Fitting a nanobody to a nuclear transport factor 2 family protein

A surface that mixes oily side chains with charged ones poses a double problem: a binder must cover the nonpolar parts without stranding a charge away from water or a partner. The target here, a nuclear transport factor 2 family protein from Novosphingobium, presented such a surface, with valines, isoleucines and a methionine lying among lysines, arginines and histidines. All structures and effects on binding below came from a structure prediction model, so they are presumably reasonable guesses, but none was measured.

Target sequence: MIDDETELRQLLEKQRIWECLLRYTRGMDRLDRELTLSAYHDGAMEDHGAVIAPYDQFVDRVLEVHRRDDVATQHYMTNFWCEVDGDAAHAETYMFCYMVKPVAPDICAFGRTVDRLEKRDGRWGIVDRVSIKEGITHFEQVEAGGFFAMKPQSLAQAARDRSDASYRRPVIVARD

Starting nanobody sequence: EVQLVESGGGLVQAGGSLRLSCVASGITISNNYLAWYRQPPGNERDWVATILGGHTFYADSVKGRFTVSRDNAKNTLYLQMNSLEPEDTATYYCWDFMDYIWGQGTLVTVSS

Modelled complex:
């Protein structure tokens, strides 16, 4: 039997784990190395199928490719399933990754991540990640590229660096 | 020990044809996103062609001249290059995008 205090702690820890996983996906989408690595603990390993590597080597390989080939990504995490046991946890997350490429078809890759996490010094981090690939499809866009008409002062132009509006604190929309 | 090994490069005169092969070992290529890229001397790698499932896609510069295909029984990706031009001179790489694995490259030189 679980009392309310224990259940509330479980809920809090699962939220913290969810936010940990979001640092990975936001980091990848914004080409933010430090944010992406902050989802992991030192010594973490990633099994990405054909590539099994330390977390930092894996992340650097992915970021290098996305920067070189101008691949803009959007990672969508869903169906979060998490089991917390003290300072240890396991999470399964479904993922869609939509990828915009300037000179190739857009693609959506989908699958799951299976994570073993540990809480160290009050912070959750991935220590083992398995990325399971379950499918891929392609899309044709109506327009080339990834932007729409913008006013000169608009912050709505996406950027994959710290100039992106998502890094502004506070974010302020200009008032005429 | 996962590897992609390109072969079939060489010297060819303009207007000629060449077929590149990329043999995969340690992985099965049948359902993967596979691509050919090329790196002209002193330049960055450029996308050439992609095979994804039963679909093929081509850069505008090679459309109609190049054909990408695969033989699943041989675990091999191919690039048939016809009507070659000096601008096609490059090191050609096969690429498994979803696994982030490059081959070692094979040099194609097209002389005038």
């Amino acid at each position: 039997m679980i009392d309310d205090e224990t259940e509330l702690r479980q809920l809090l820890e699962k939220q913290r784990i969810w936010e940990c996983l979001l640092r990975y996906t936001r980091g990848m989408d914004r080409l933010d190395r430090e944010l992406t690595l902050s989802a992991y603990h030192d010594g973490a390993m990633e099994d990405h199928g054909a590539v099994i590597a330390p977390y930092d080597q894996f992340v650097d390989r992915v970021l290098e490719v996305h920067r070189r080939d101008d691949v803009a990504t959007q990672h969508y995490m869903t169906n979060f399933w998490c089991e917390v046991d003290g300072d240890a946890a396991h999470a399964e997350t479904y993922m869609f990754c939509y990828m915009v490429k300037p000179v190739a078809p857009d693609i959506c890759a989908f699958g799951r991540t299976v994570d073993r996490l540990e809480k160290r010094d009050g912070r959750w981090g991935i220590v083992d990640r398995v990325s399971i690939k379950e499918g891929i499809t392609h899309f044709e866009q109506v327009e080339a590229g990834g932007f729409f008409a913008m006013k000169p002062q608009s912050l709505a132009q996406a950027a994959r660096d710290r100039s992106d509006a998502s890094y502004r604190r506070p974010v302020i929309v200009a008032r005429d | 020990e996962v590897q992609l090994v390109e072969s079939g490069g060489g010297l060819v005169q303009a207007g000629g044809s060449l077929r590149l092969s990329c043999v995969a070992s340690g992985i099965t290529i049948s359902n993967n996103y596979l691509a050919w890229y090329r790196q002209p001397p002193g330049n960055e790698r450029d996308w050439v062609a992609t095979i994804l499932g039963g679909h093929t896609f081509y850069a505008d510069s090679v459309k109609g001249r190049f054909t990408v295909s695969r033989d699943n029984a041989k675990n091999t990706l191919y690039l048939q290059m016809n009507s070659l031009e000096p601008e096609d001179t490059a090191t050609y790489y096969c690429w498994d995008f979803m696994d982030y694995i490059w081959g070692q490259g094979t040099l194609v030189t097209v002389s005038s």

Residues are numbered sequentially along each chain, without an antibody numbering scheme.

In the starting model, the binder's CDR3 loop spanned the site. W95 and Y100 lay against a target helix carrying R61, V62 and V65, F97 and M98 rested on the target's strands, and D99 formed a salt bridge with target K133. CDR1 and CDR2 covered target P105, I107, I136 and H138. Each mutant was made from, and compared with, the best design so far, called the template.

The first mutant combined F57Y and M98L, and predicted affinity stayed about the same. In CDR2, Y57 kept the phenylalanine's packing on target P105 and H138 and added a hydrogen bond to H138. In CDR3, L98 still touched target K133 and I136 but lost A109, and its backbone hydrogen bond moved from K133 to target H48. These conservative changes seemed to trade contacts evenly, and the template was kept.

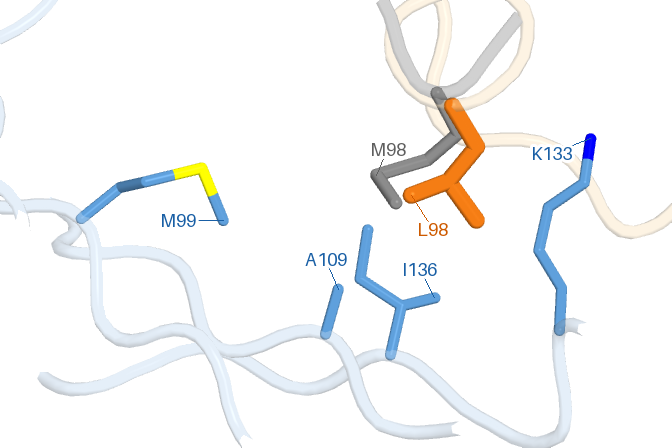
M98L beside target M99, A109, K133 and I136, with the old side chain gray, the new one orange and target residues blue. Only one of the repeated predictions is pictured each time, with dashes for its possible hydrogen bonds; the text follows the consensus of the predictions, so the two can differ.

H55L, F57Q and M98Q together were expected to reduce affinity. The mutant could not be placed reliably, so its contacts were unknown. In the template, H55 and F57 both leaned on target H138, and M98 covered target A109 and I136. Putting polar amides in place of two nonpolar side chains may have weakened that packing.

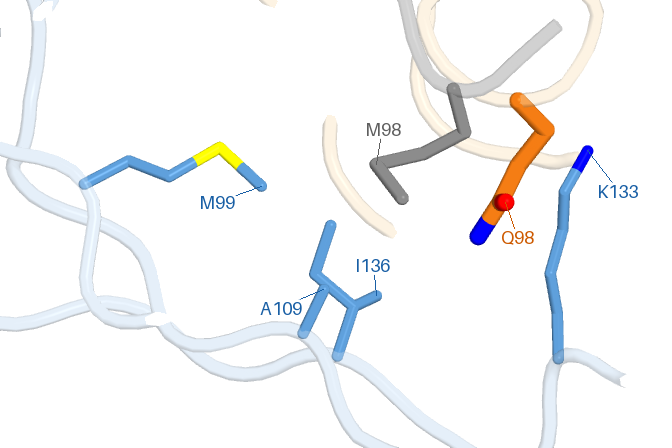
M98Q, laid onto the earlier design's pose, near target A109, K133 and I136.

With N31F, Y33K and D99E, predicted affinity decreased sharply, and again no dependable pose emerged. N31 in CDR1 had only grazed the target, and glutamate preserved the charge of D99. Y33K looked the harshest change, since it replaced a ring that packed on target I107 and I136 and hydrogen-bonded to target K101 with a charge that K101 could repel.

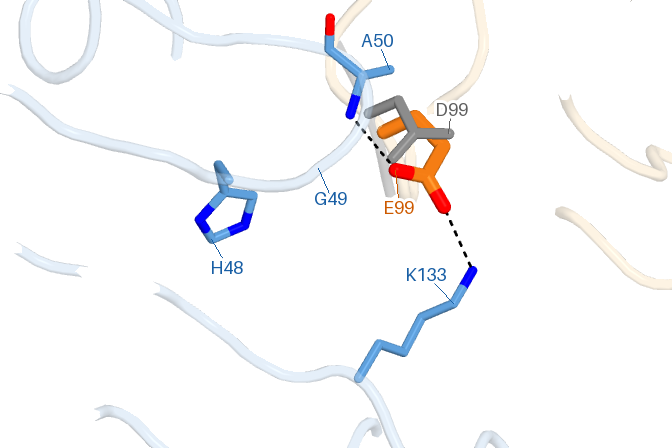
D99E near target H48, G49, A50 and K133.

The next mutant carried F57Y, F97L and Y100L, and its predicted affinity increased greatly. Y57 hydrogen-bonded to target H138, and L97 kept the contact with target M99. Position 100 changed partners: tyrosine had lain along target R61, V62 and V65, whereas leucine packed on H48 and F58, retaining the backbone hydrogen bond to R61. Since F57Y had appeared in a neutral mutant, better-fitting leucines were the likelier explanation, though neither was tested alone. This mutant became the template.

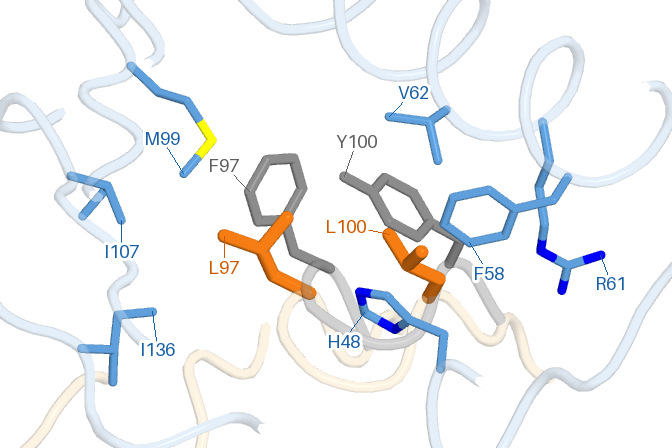
Y100L and F97L among target H48, F58, R61, V62 and M99.

Predicted affinity decreased when L52F, L97I and D99G were introduced. F52 in CDR2 extended its reach from target H138 to I136 and T137, and I97 still met target M99. Glycine, however, gave up the salt bridge to target K133 and most of the packing on A50. That loss, perhaps with added loop flexibility, plausibly outweighed the larger ring's contacts.

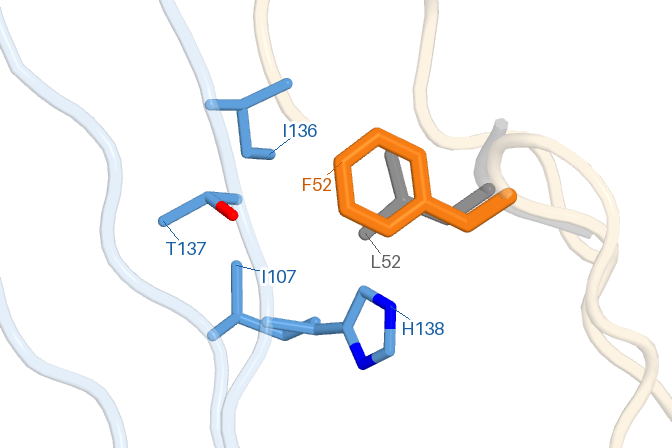
L52F near target I107, I136, T137 and H138.

N31M, Y57I and L100I were expected to reduce affinity greatly. The model found no convincing placement. Isoleucine at 57 could not supply the tyrosine's hydrogen bond to target H138. At 100, it branches closer to the backbone than leucine does, which may have hindered packing on target H48 and F58 despite the similar size.

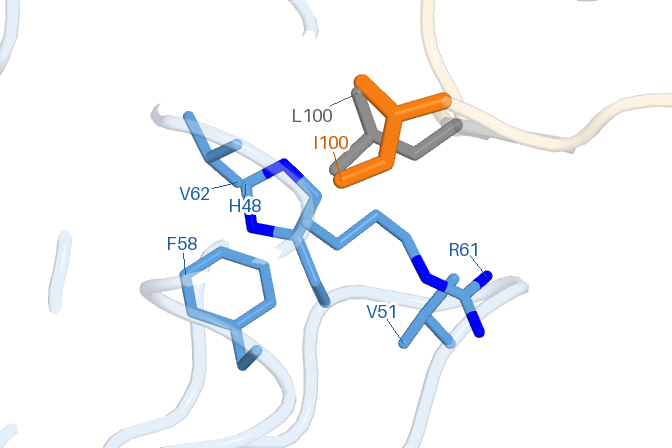
L100I near target H48, F58, R61 and V62.

Pairing Y33Q with L97F led to a decrease in predicted affinity. Q33 still touched target I107 and I136, and F97 added target A109 and I136 to its contact with M99. The contacts alone did not explain the result, although a glutamine amide is generally a poorer cover for isoleucines than an aromatic ring.

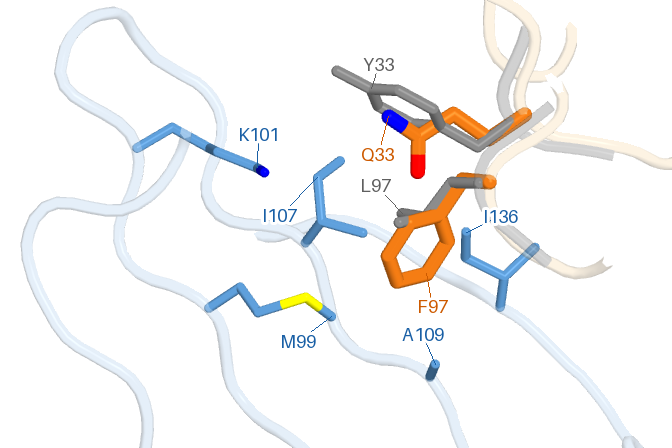
L97F and Y33Q near target M99, I107, A109 and I136.

M98L and D99E were expected to enhance affinity. L98 packed on target K133, though it lacked the methionine's contact with I136 in this model. E99 kept the salt bridge to K133 and the packing on target A50, and gained a hydrogen bond to the A50 backbone. Glutamate's extra methylene may have let it serve both partners. Each change had appeared earlier in a mutant that brought no gain, a reminder that companions and background matter. Both entered the template.

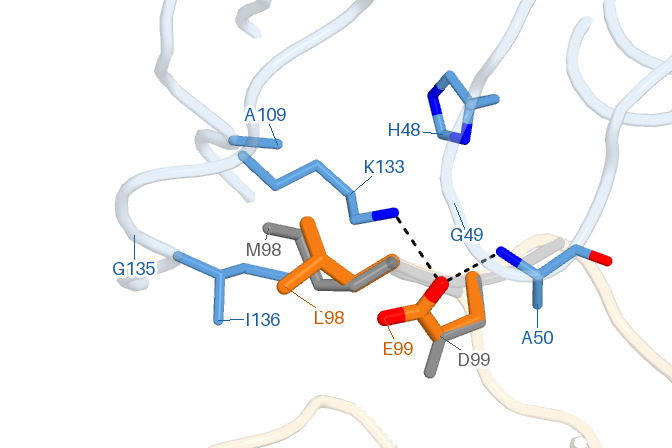
M98L and D99E near target H48, A50, K133 and I136.

For the CDR2 changes L52P, Y57F and Y58S, predicted affinity increased. P52 packed on target P105 as well as H138, while F57 gave up the hydrogen bond to H138 and lay against target A104 and P105. S58, like the tyrosine before it, only brushed target V103, and the binder's H55 lost contact with H138. A closer nonpolar fit around P105, possibly helped by proline's rigidity, seemed to compensate for these losses. All three changes were carried forward, and in this new template L98 also touched target I136 and made a backbone hydrogen bond to target H48.

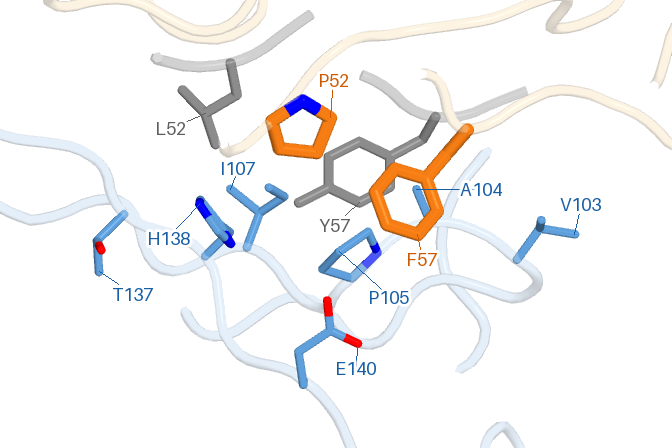
Y57F and L52P near target V103, A104, P105 and H138.

A large decrease in predicted affinity followed T50D and L98F. Where T50 in CDR2 had hardly met the target, D50 formed a salt bridge with target K101. F98 kept the leucine's contacts and added target A109 and G135, but the binder's framework W102 came away from target R68. The bulky ring may have shifted the binder, or the new carboxylate may have paid too much for shedding water.

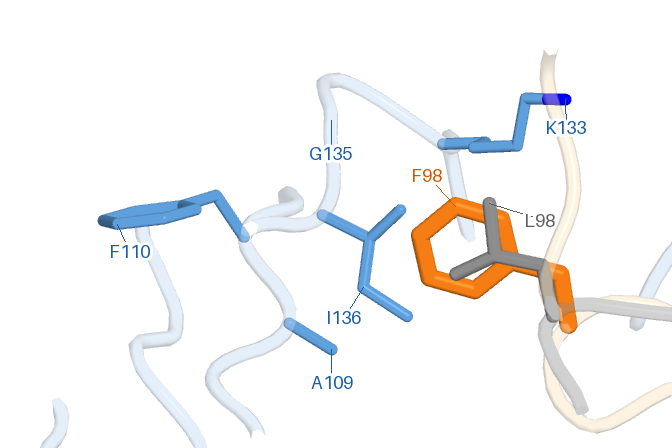
L98F near target A109, K133, G135 and I136.

The mutant with L97R and I101L was expected to reduce affinity. L97 had packed on target M99 and I107. Arginine kept M99 and reached target V65, but lost I107 and brought a positive charge close to target K101. Because position 101 of the binder made little contact before or after, that charge was the more likely cause.

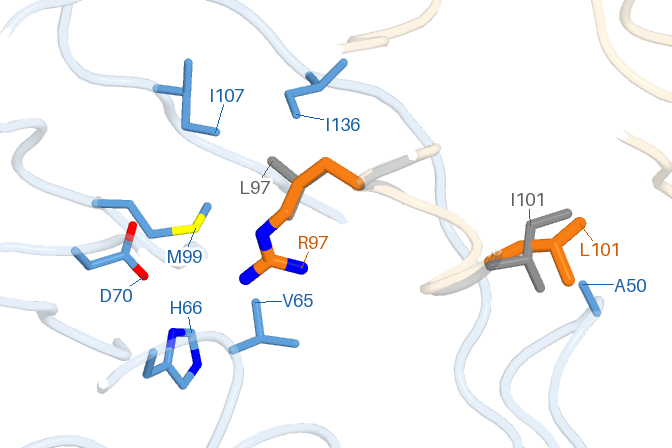
L97R and I101L near target A50, V65, M99 and I107.

When L98M, E99N and L100Y were combined, predicted affinity decreased steeply. No trustworthy pose was obtained. Two changes restored starting residues that had been compatible with a pose, which cast suspicion on asparagine, an uncharged side chain unable to form a salt bridge with target K133. Undoing the leucines may also have contributed.

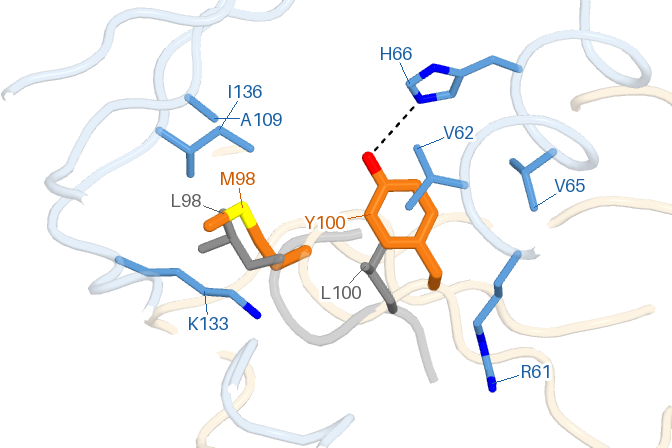
L100Y and L98M near target R61, V62, V65, K133 and I136.

W95L, E99Y and L100S were expected to reduce affinity by a wide margin. The mutant's position on the target was uncertain. The changes shrank the side chain covering target V65, removed the charge facing K133, and left a small polar group where leucine had met H48 and F58. Any of these could have been costly.

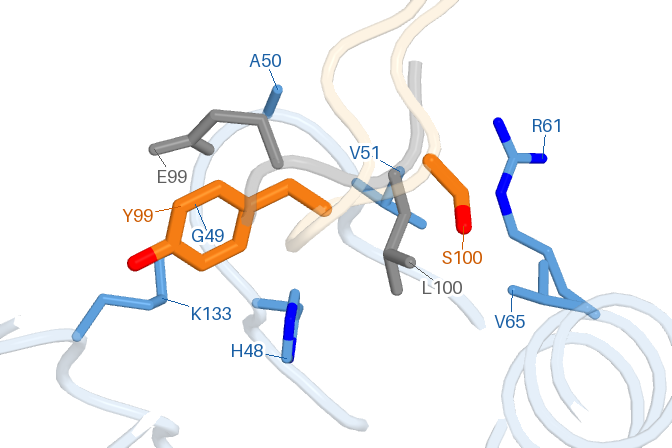
L100S and E99Y, laid onto the earlier design's pose, near target H48, A50, R61 and K133.

Predicted affinity decreased greatly with P52A, L97F and L98F. A52 lost target P105 and scarcely reached H138, and the binder's F57 slipped off target A104. F97 exchanged target M99 for I136, while F98 added target G135 and moved its backbone hydrogen bond from H48 to K133. Neighboring rings may have crowded CDR3 just as the smaller alanine loosened CDR2.

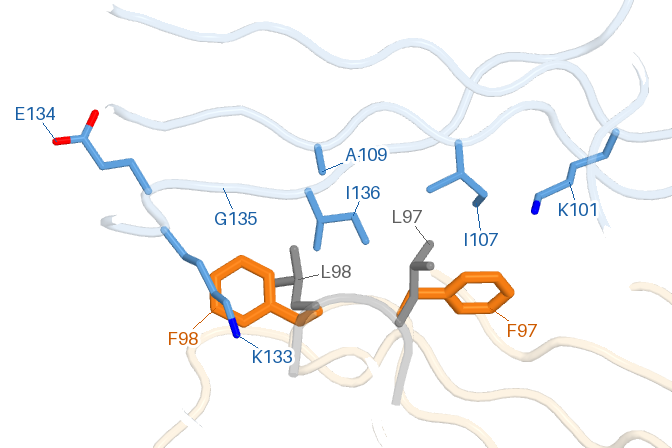
L98F and L97F near target I107, K133, G135 and I136.

The combination of G53A, L97I and L100N was expected to reduce affinity severely. It yielded no reliable pose to inspect. Asparagine is close to leucine in shape but polar, so it probably suited target F58 poorly. Alanine could also have restricted the CDR2 backbone at a glycine that barely reached target H138, and isoleucine moved the branch point facing target M99.

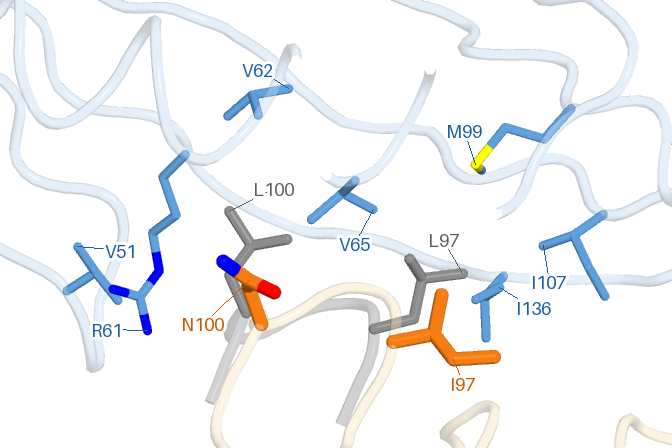
L100N and L97I, laid onto the earlier design's pose, near target R61, V62, M99 and I107.

With E99L, L100M and I101V came a large decrease in predicted affinity. M100 preserved the leucine's contacts and added target V62, and V101 remained peripheral. L99 packed on target A50 and K133 but could make neither the salt bridge nor the hydrogen bond to the A50 backbone. Losing those polar interactions was the clearest explanation.

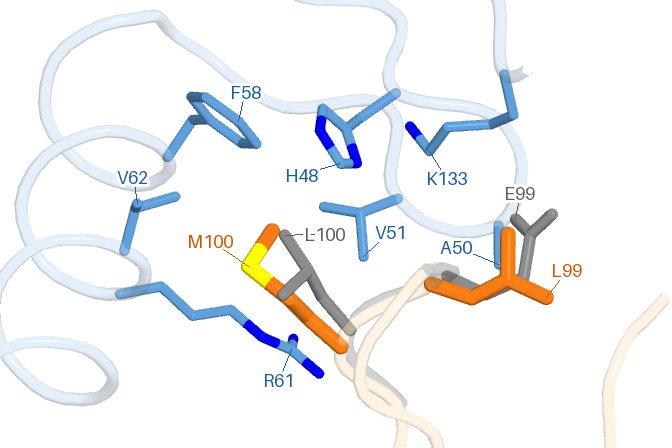
L100M and E99L near target H48, A50, F58, V62 and K133.

P52K, G53A and L98F together were expected to reduce affinity greatly. The model could not settle on a placement. Lysine put a flexible, charged chain where proline had fitted against target P105 and H138. G53A and L98F had each appeared in poorly performing mutants, but always with other changes, so the cause remained open.

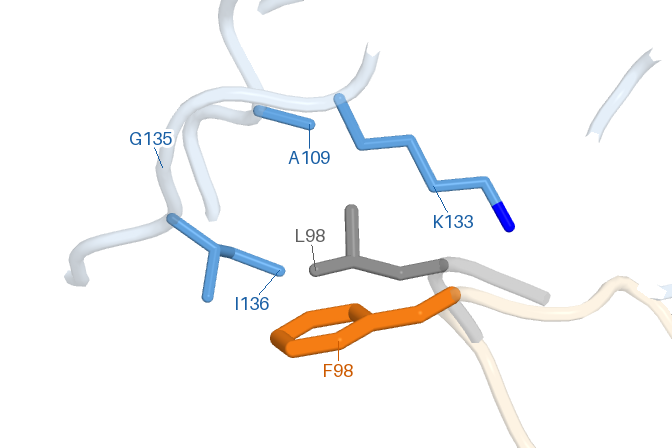
L98F beside target A109, K133, G135 and I136.

For L97E and E99D, predicted affinity decreased sharply. E97 formed a salt bridge with target K101 and touched I107 and I136, but left M99. D99 kept the salt bridge to target K133 and lost the hydrogen bond to the A50 backbone, while framework W47 gained contact with target A104. Since aspartate at 99 had served in earlier templates, much of the cost probably came from placing a carboxylate among nonpolar residues.

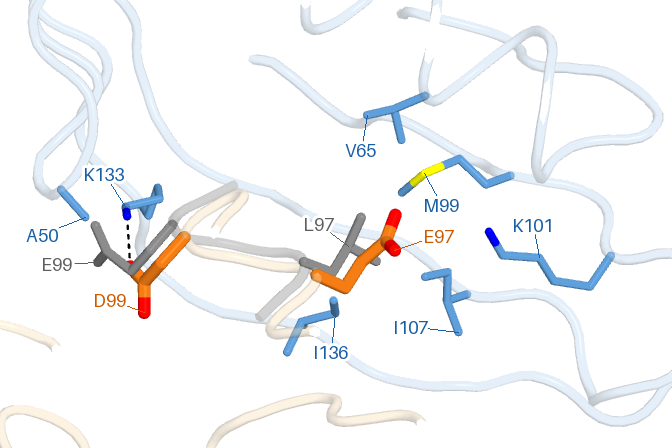
E99D and L97E near target A50, M99, K101, I107 and K133.

The best design overall was the template carrying L52P, Y58S, F97L, M98L, D99E and Y100L, with position 57 back at its original phenylalanine. Its interface was modelled with confidence, and its predicted affinity was far higher than that of the starting nanobody.

Final nanobody sequence: EVQLVESGGGLVQAGGSLRLSCVASGITISNNYLAWYRQPPGNERDWVATIPGGHTFSADSVKGRFTVSRDNAKNTLYLQMNSLEPEDTATYYCWDLLELIWGQGTLVTVSS

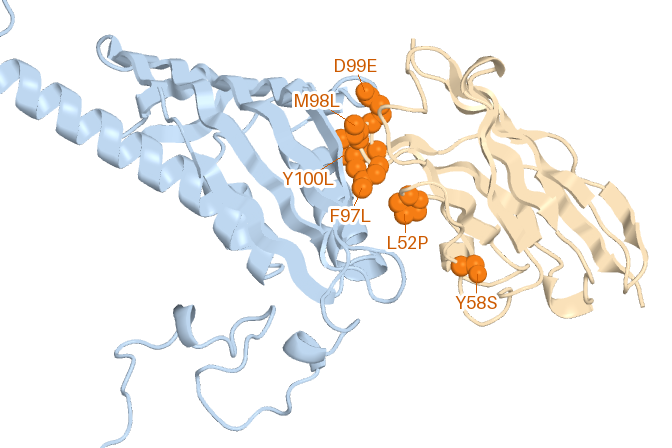
The final complex, with the target pale blue, the binder pale orange and side chains that differ from the start as orange spheres.

The predictions favored a binder whose CDR3 carried leucines and a well-placed acid: L97 on target M99 and I107, L98 on K133 and I136, L100 on H48 and F58, and E99 bridging K133 and the A50 backbone. Backbone hydrogen bonds from L98 to target H48 and from L100 to target R61 completed that core. In CDR2 they favored P52 and an aromatic ring at 57 around target P105. Supporting contacts stayed in place, with Y33 on target I107 and I136, W95 on V65, and the framework residues V2, Y37, W47 and W102 on target A50, D69, V103 and R68, respectively.

The predictions argued against removing the negative charge at binder position 99, placing phenylalanine at 97 or 98, putting either charge at 97, or making 100 polar. New salt bridges to target K101 appeared only in mutants with lower predicted affinity. Because changes always came in groups, these preferences remain inferences, but they pointed toward moderate, well-fitting nonpolar side chains and an acid facing target K133, with no reward for extra contacts alone.